# Editing a minibinder against a bacterial DUF5615 domain-containing protein

Target, a DUF5615 domain-containing protein: MKLLLEMNLSPEWGPVLATVGWQAIHWSTVGKATAADTEIMAWAKASGYIVFTNDLDFGALLHATGAHAPSVIQIRGEDIRTASAGMVVISALQAALQDLAAGALVTIDPRKMRISMLPLRPTSL

Starting binder: NDKETIKVVRAITKMLMLEEYGVPPSKFKIIFLSAREALVKTKKGNIFDVSVKDGVLIILHENQKLHYIITKEERQRILNQ

Co-folded model of the target and the binder:
Amino acid sequence: MKLLLEMNLSPEWGPVLATVGWQAIHWSTVGKATAADTEIMAWAKASGYIVFTNDLDFGALLHATGAHAPSVIQIRGEDIRTASAGMVVISALQAALQDLAAGALVTIDPRKMRISMLPLRPTSL
Amino acid sequence: NDKETIKVVRAITKMLMLEEYGVPPSKFKIIFLSAREALVKTKKGNIFDVSVKDGVLIILHENQKLHYIITKEERQRILNQ
Repeated sequence: MKLLLEMNLSPEWGPVLATVGWQAIHWSTVGKATAADTEIMAWAKASGYIVFTNDLDFGALLHATGAHAPSVIQIRGEDIRTASAGMVVISALQAALQDLAAGALVTIDPRKMRISMLPLRPTSL
Repeated sequence: NDKETIKVVRAITKMLMLEEYGVPPSKFKIIFLSAREALVKTKKGNIFDVSVKDGVLIILHENQKLHYIITKEERQRILNQ
């Protein structure tokens, strides 16, 4: 599994994910820090990466575009440091592995995980 | 035991339907198929599949899946109500 850490996440996630055999690169090694979210998403899709972020804007882009890729992992919560959130994130990724490979938005909170298969659908009224 | 599991699943499902989907308890019914499996039917006609295994409650609806971890402390608190 190849993960792209967007600019708001610590590069320290890379070594943590590597302990379970997942490749992660940080966007700072790929492009400009000021790159638009749409640029990051386009690169991830073209390069076969899953976007790992703490920003709701990437999920909003999946909603707005109806895209089938890239998959996005959103970590949410007050404490997203690897020491605090690492085990929760690893467990969630292992549970959602096939969904992420097929195209999904995965939102991870301390005690819950939401998996939405792409393309996303409008919320029912 | 099944009675305890049903009580816990009902309480957590009501909380999640409101907090995650914006549906208050007055707008849906929970129909248990077993102690560990239920359907939620909303007044708007939406159907959510609910199950629990190994302390994890799962809600399925359309192309979405929600996993919720029920802690031992939370289970006991609900059972004491």

All structures and binding outcomes described here were predicted by computation, not measured.

## 1. Lys65→His/Leu66→Glu

As a result of Lys65→His/Leu66→Glu, predicted affinity fell below that of the starting binder, which remained the reference (the best design so far). In the binder's fifth strand, Lys65 had formed a salt bridge with target Asp99 and paired backbones with target Ile115, while Leu66 had rested against target Arg114. The variant could not be placed reliably on the target, leaving its contacts unknown.

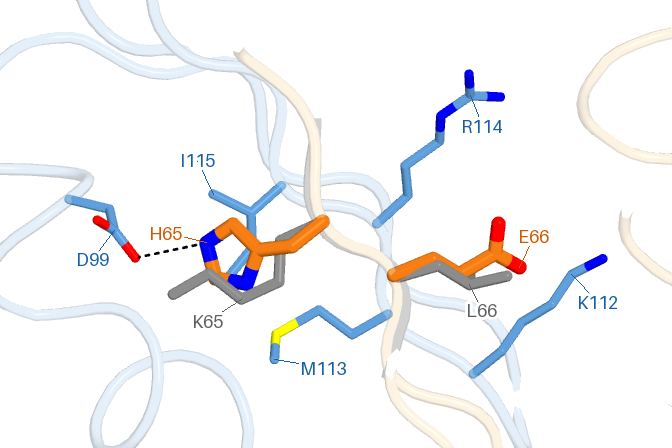
Binder edits Lys65→His/Leu66→Glu, old side chains in gray and new in orange, with target residues including Asp99, Arg114 and Ile115 in blue. In every panel, a dashed line is a polar contact in that particular model; the description keeps to bonds found in a majority of the models.

## 2. Glu20→Lys

The Glu20→Lys variant looked like a large step backward in predicted binding. Glu20, in the binder's first helix, had formed salt bridges with target Lys112 and Arg114. No dependable binding arrangement emerged with lysine, plausibly because reversing the charge turned attraction into repulsion.

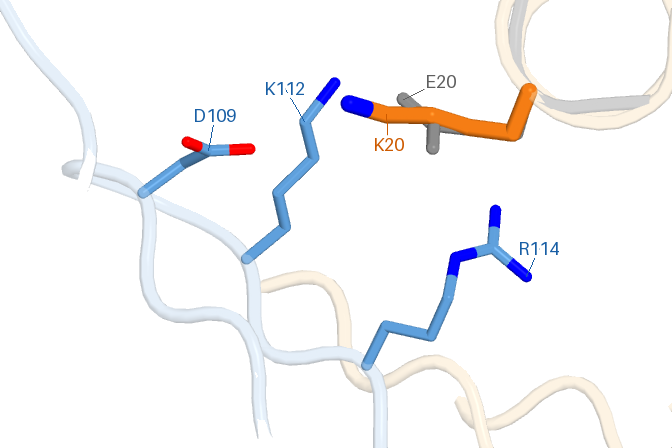
Binder edit Glu20→Lys, overlaid on the reference's pose, with target Asp109, Lys112 and Arg114.

## 3. Asn63→Tyr

Carrying Asn63→Tyr, the binder improved in modelled binding and became the reference. Asn63, in the loop before the fifth strand, had hydrogen-bonded to the backbone of target Met117 and Pro119. Tyrosine kept the backbone pairing with Met117, gave up the Pro119 bond and lay against target Arg121, while binder Glu62 gained a hydrogen bond to target Ser124. Aromatic rings offer arginine a broad surface, which may explain the gain.

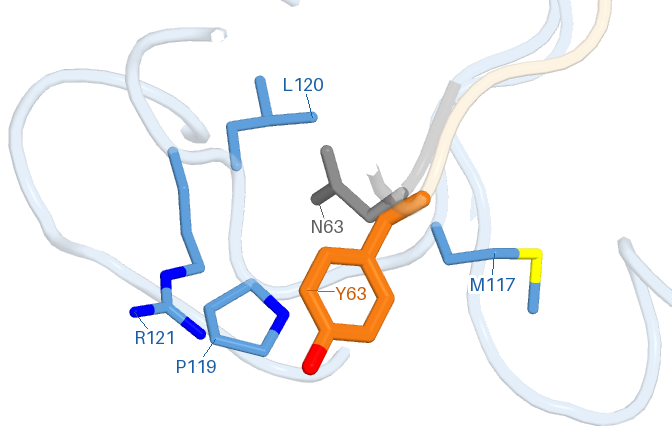
Binder edit Asn63→Tyr with target Met117, Pro119, Leu120 and Arg121.

## 4. Glu20→Gln/Asn46→Gln

With Glu20→Gln/Asn46→Gln, computed affinity dropped. Binder Gln20 still touched target Lys112 and hydrogen-bonded to target Arg114, but the salt bridges were gone. In the binder's third strand, Gln46 kept asparagine's bond to the backbone of target Ser124 and its contact with target Leu125, but no longer nestled against Ser124. The lost charge seemed the likelier cause, though the edits were not separated.

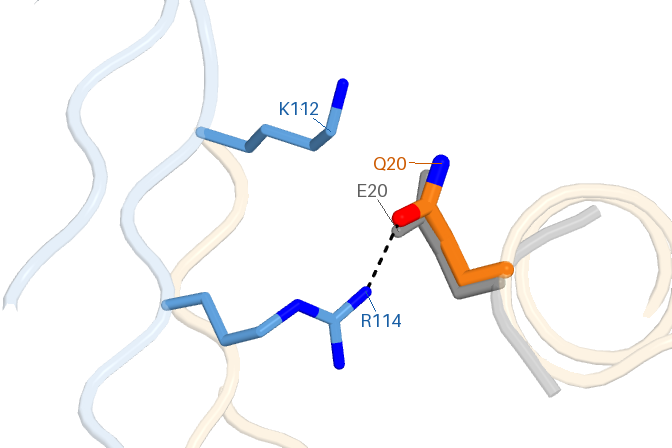
Binder edit Glu20→Gln with target Lys112 and Arg114.

## 5. Leu66→Asn

The Leu66→Asn variant looked like a setback in the prediction. Binder Leu66 had lain against target Lys112 and Arg114, whereas asparagine reached only Arg114. Binder Glu62 also lost its bond to target Ser124. Lysine and arginine have long hydrocarbon stems, which leucine probably covered better than a polar side chain could.

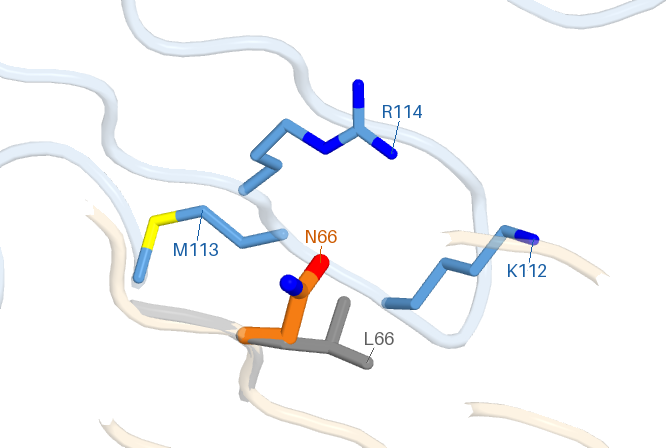
Binder edit Leu66→Asn with target Lys112, Met113 and Arg114.

## 6. Tyr63→Gly

Carrying Tyr63→Gly, the binder was predicted to bind less well than the reference. Glycine preserved the backbone pairing with target Met117, but the contact with target Arg121 vanished, as did binder Glu62's bond to target Ser124. Removing the ring probably cost useful surface and may have loosened the loop.

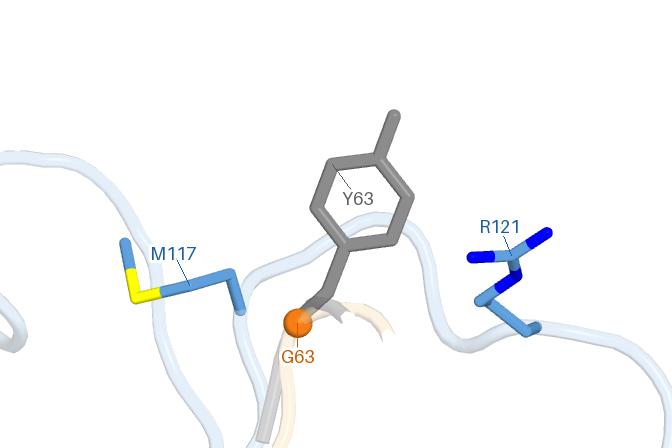
Binder edit Tyr63→Gly with target Met117 and Arg121.

## 7. Lys29→Val/Val56→Ile

As a result of Lys29→Val/Val56→Ile, predicted affinity was neither clearly gained nor lost, and the reference stood. These positions, in the binder's first and fourth strands, made no lasting contact with the target before or after, which probably explains the indifference.

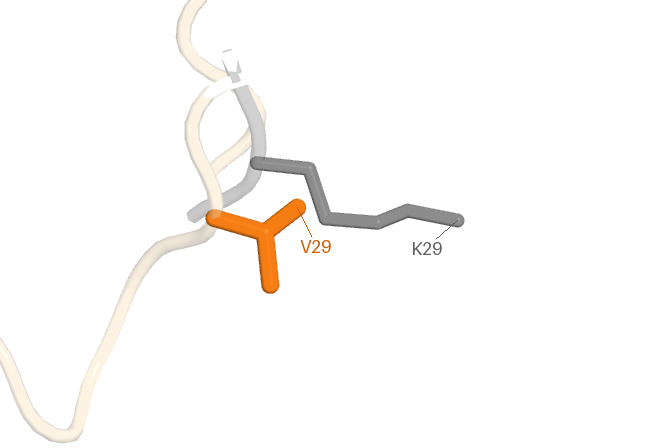
Binder edit Lys29→Val, with no target residue near enough to draw.

## 8. Asn46→Glu

The Asn46→Glu variant looked like a step backward in modelled binding. Binder Asn46 had hydrogen-bonded to the backbone of target Ser124 and touched both it and Leu125, whereas glutamate held no persistent contact. Glutamate lacks the amide's hydrogen-bond donor, and its charge may have been unwelcome near the target's C-terminus.

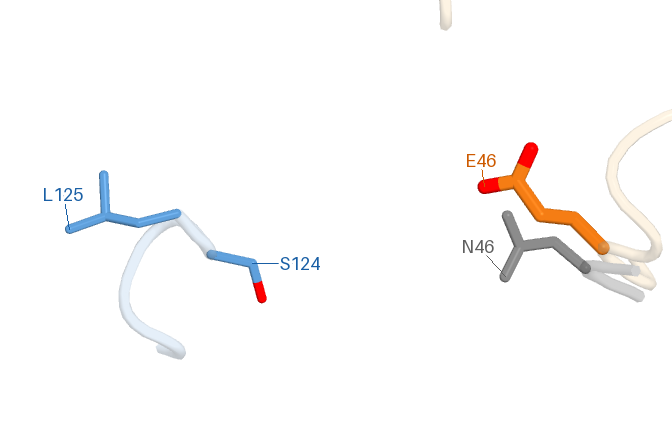
Binder edit Asn46→Glu with target Ser124 and Leu125.

## 9. Glu20→Gln/Lys44→Val

Bearing Glu20→Gln/Lys44→Val, the binder was impaired in predicted binding. Gln20 again traded the salt bridges to target Lys112 and Arg114 for a hydrogen bond to Arg114. In a binder loop, Lys44 had leaned on target Leu125, which the shorter valine only grazed. Either loss could have contributed.

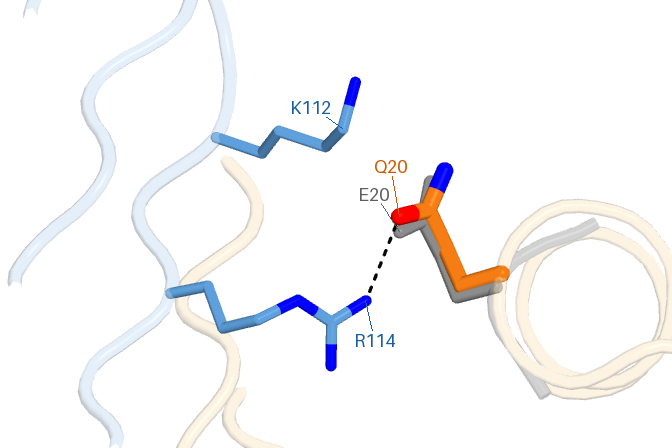
Binder edit Glu20→Gln beside target Lys112 and Arg114.

## 10. Lys65→His

As a result of Lys65→His alone, expected affinity declined. Histidine retained the backbone pairing and packing with target Ile115 but lost the salt bridge to target Asp99. Being shorter and mostly uncharged, it was apparently a poor substitute for lysine opposite an acid.

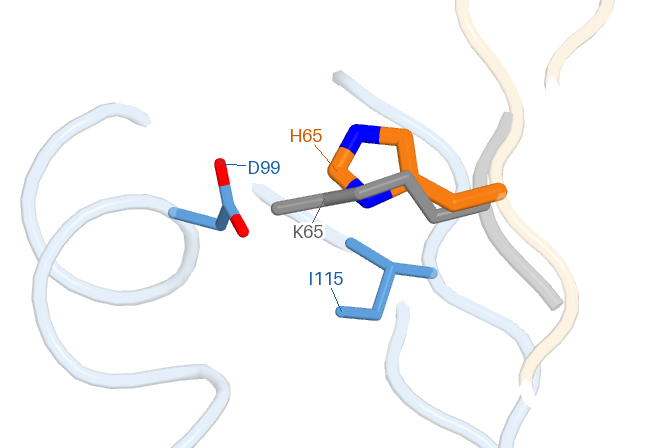
Binder edit Lys65→His with target Asp99 and Ile115.

## 11. Lys44→Leu/His67→Phe

The Lys44→Leu/His67→Phe variant looked like an improvement in the prediction and became the reference. Binder Leu44 maintained the contact with target Leu125. In the fifth strand, Phe67 kept histidine's backbone pairing and packing with target Met113 and also reached target Ile115. Both edits matched nonpolar side chains to nonpolar partners, so either could have helped. The gain came despite binder Glu62 releasing target Ser124 and binder Leu66 leaving target Lys112.

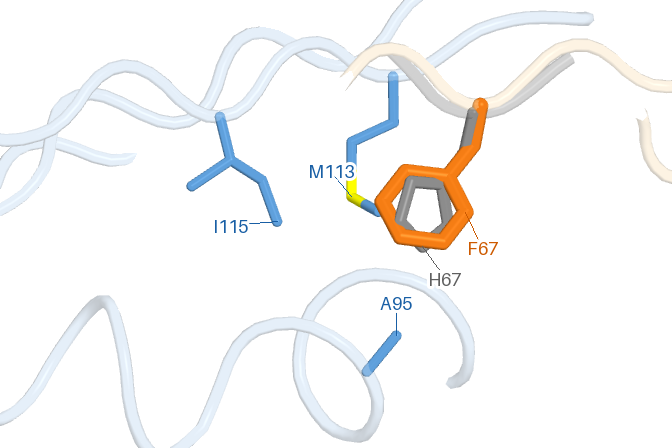
Binder edit His67→Phe with target Ala95, Met113 and Ile115.

## 12. Leu44→Ser/Tyr63→Gly

Carrying Leu44→Ser/Tyr63→Gly, the binder fell behind the reference in computed binding. Serine let go of target Leu125. Glycine still paired with the backbone of target Met117 but lost tyrosine's packing and hydrogen bond with target Arg121. Both replacements were probably too small to reach these partners.

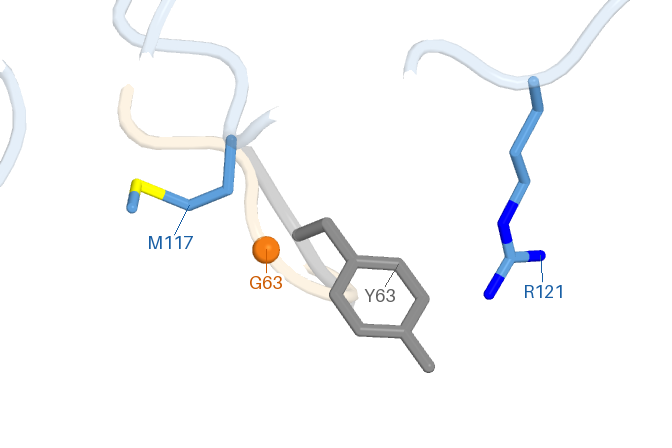
Binder edit Tyr63→Gly beside target Met117 and Arg121.

## 13. Tyr21→Arg/Leu66→Gln

Following Tyr21→Arg/Leu66→Gln, predicted affinity fell sharply. Tyr21, in the binder's first helix, had contacted target Leu125, and Leu66 had covered target Arg114. The modelled complex was too uncertain to reveal new contacts. Greater polarity at either packing site may have hurt, as may extra positive charge near a basic stretch of the target.

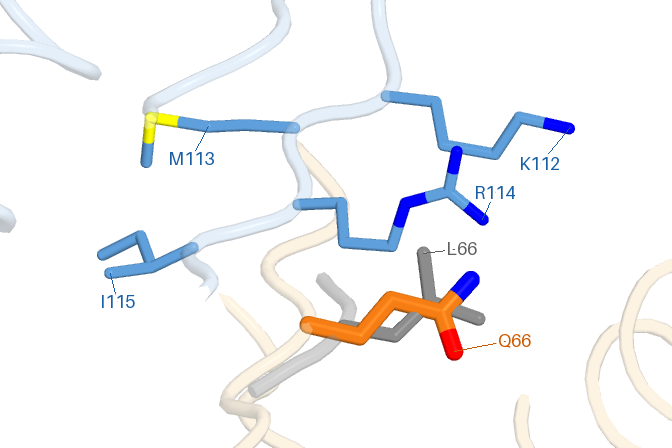
Binder edit Leu66→Gln with target Lys112, Met113, Arg114 and Ile115.

## 14. Glu20→Val/Phe67→Asn

Honestly, the Glu20→Val/Phe67→Asn variant looked like a major setback in predicted binding. It removed both the acid that had bridged target Lys112 and Arg114 and the ring that had covered target Met113 and Ile115. No trustworthy placement resulted, perhaps because charge pairing and nonpolar packing were weakened together.

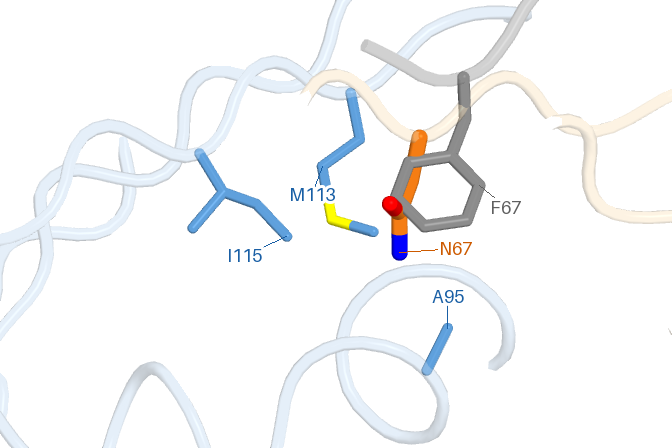
Binder edit Phe67→Asn with target Ala95, Met113 and Ile115.

## 15. Leu44→Ile/His61→Phe

Carrying Leu44→Ile/His61→Phe, the binder surpassed the reference in modelled binding and replaced it. Ile44 stayed against target Leu125. His61, in the binder's fourth strand, had only brushed the target's tail, whereas phenylalanine settled onto its Thr123 and Leu125. Binder Glu62 gained hydrogen bonds to target Ser124, and binder Tyr63 reached target Ser116. A snugger fit around the tail was a plausible cause, though neither edit was tested alone.

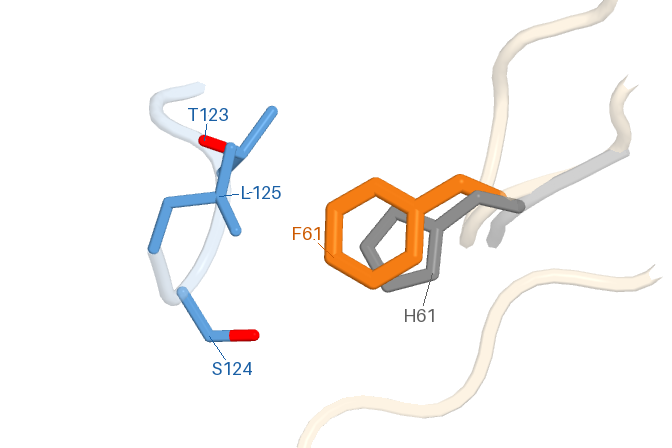
Binder edit His61→Phe with target Thr123, Ser124 and Leu125.

## 16. Lys29→Val/Phe67→Gln

As a result of Lys29→Val/Phe67→Gln, computed affinity decreased. Binder position 29 stayed out of the interface. Gln67 kept the contacts with target Met113 but lost target Ile115, and binder Lys65 lost its salt bridge to target Asp99. New contacts from binder Tyr63 to target Thr123 and binder Leu66 to target Lys112 did not compensate. Since Lys29→Val had seemed harmless in variant 7, the missing ring was the likelier cause.

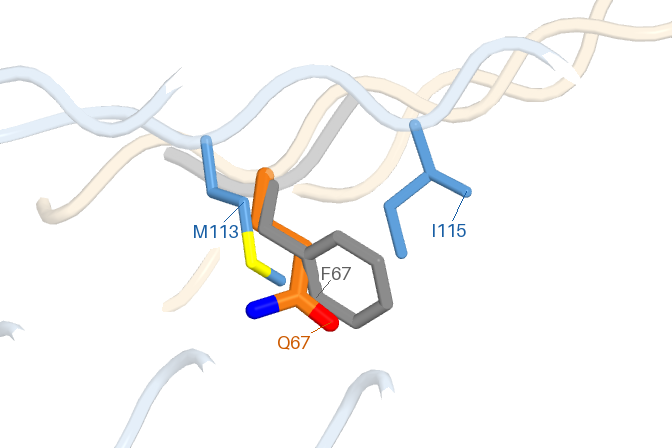
Binder edit Phe67→Gln with target Met113 and Ile115.

## 17. Val23→Ala/Tyr63→Phe

The Val23→Ala/Tyr63→Phe variant looked like a step backward in the prediction. Binder loop position 23 only skimmed target Leu125 with either side chain. Phe63 still contacted target Met117 and Arg121 but lost the hydrogen bond to Arg121's backbone and the contact with target Ser116. Binder Phe61 also left target Leu125, and binder Glu62 lost target Thr123 and the Ser124 backbone. Tyrosine's hydroxyl may have steadied this region, although Val23→Ala could have contributed.

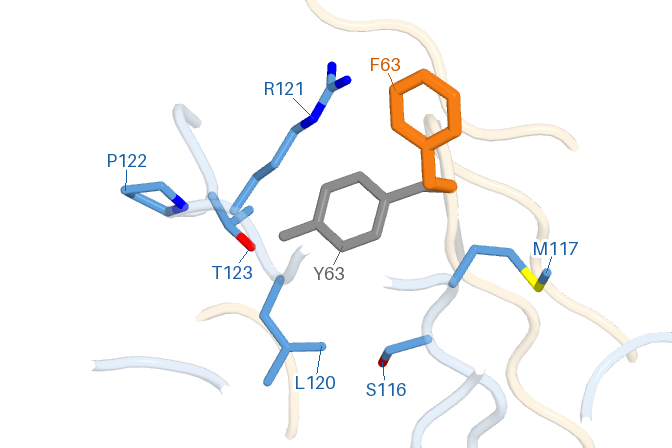
Binder edit Tyr63→Phe with target residues including Ser116, Met117, Arg121 and Thr123.

## The resulting design

Variant 15 was the best overall, with predicted binding far better than the starting binder's. It carried Lys44→Ile/His61→Phe/Asn63→Tyr/His67→Phe.

Its sequence: NDKETIKVVRAITKMLMLEEYGVPPSKFKIIFLSAREALVKTKIGNIFDVSVKDGVLIILFEYQKLFYIITKEERQRILNQ

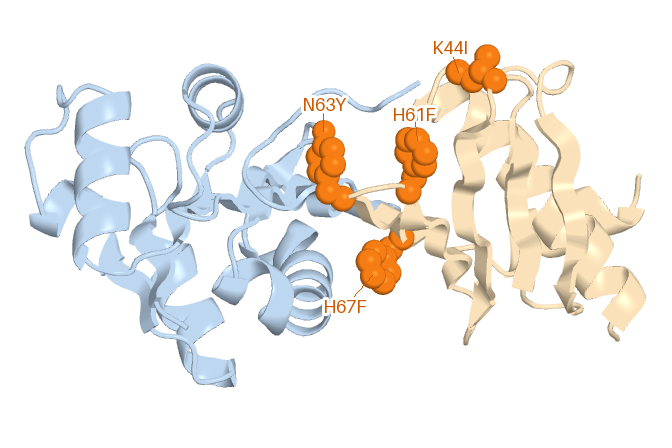
The whole final complex, target in pale blue and binder in pale orange, with side chains that differ from the start as orange spheres.

## What this target wants from a binder

The predictions favored a binder strand and adjoining loop whose positions 63, 65, 67 and 69 paired backbones with target Met117, Ile115, Met113 and Arg111. Complementary charges flanked this pairing: binder Glu20 faced target Lys112 and Arg114, and binder Lys65 faced target Asp99. Binder Glu74 also bridged to target Arg111, though it was never varied.

For packing, the predictions favored tyrosine at binder position 63 against target Arg121, leucine at 66 along target Arg114, and phenylalanine at 67 over target Met113 and Ile115. Target Leu125 was best accommodated among binder Tyr21, Ile44, Phe48 and Phe61, with binder Asn46 hydrogen-bonding to target Ser124.

They argued against removing the charge at binder position 20 or 65, putting an acid at 46, shrinking 44 or 63, or making 66 or 67 polar. The preferences at 21, 44, 61 and 67 came only from paired edits and were correspondingly less certain.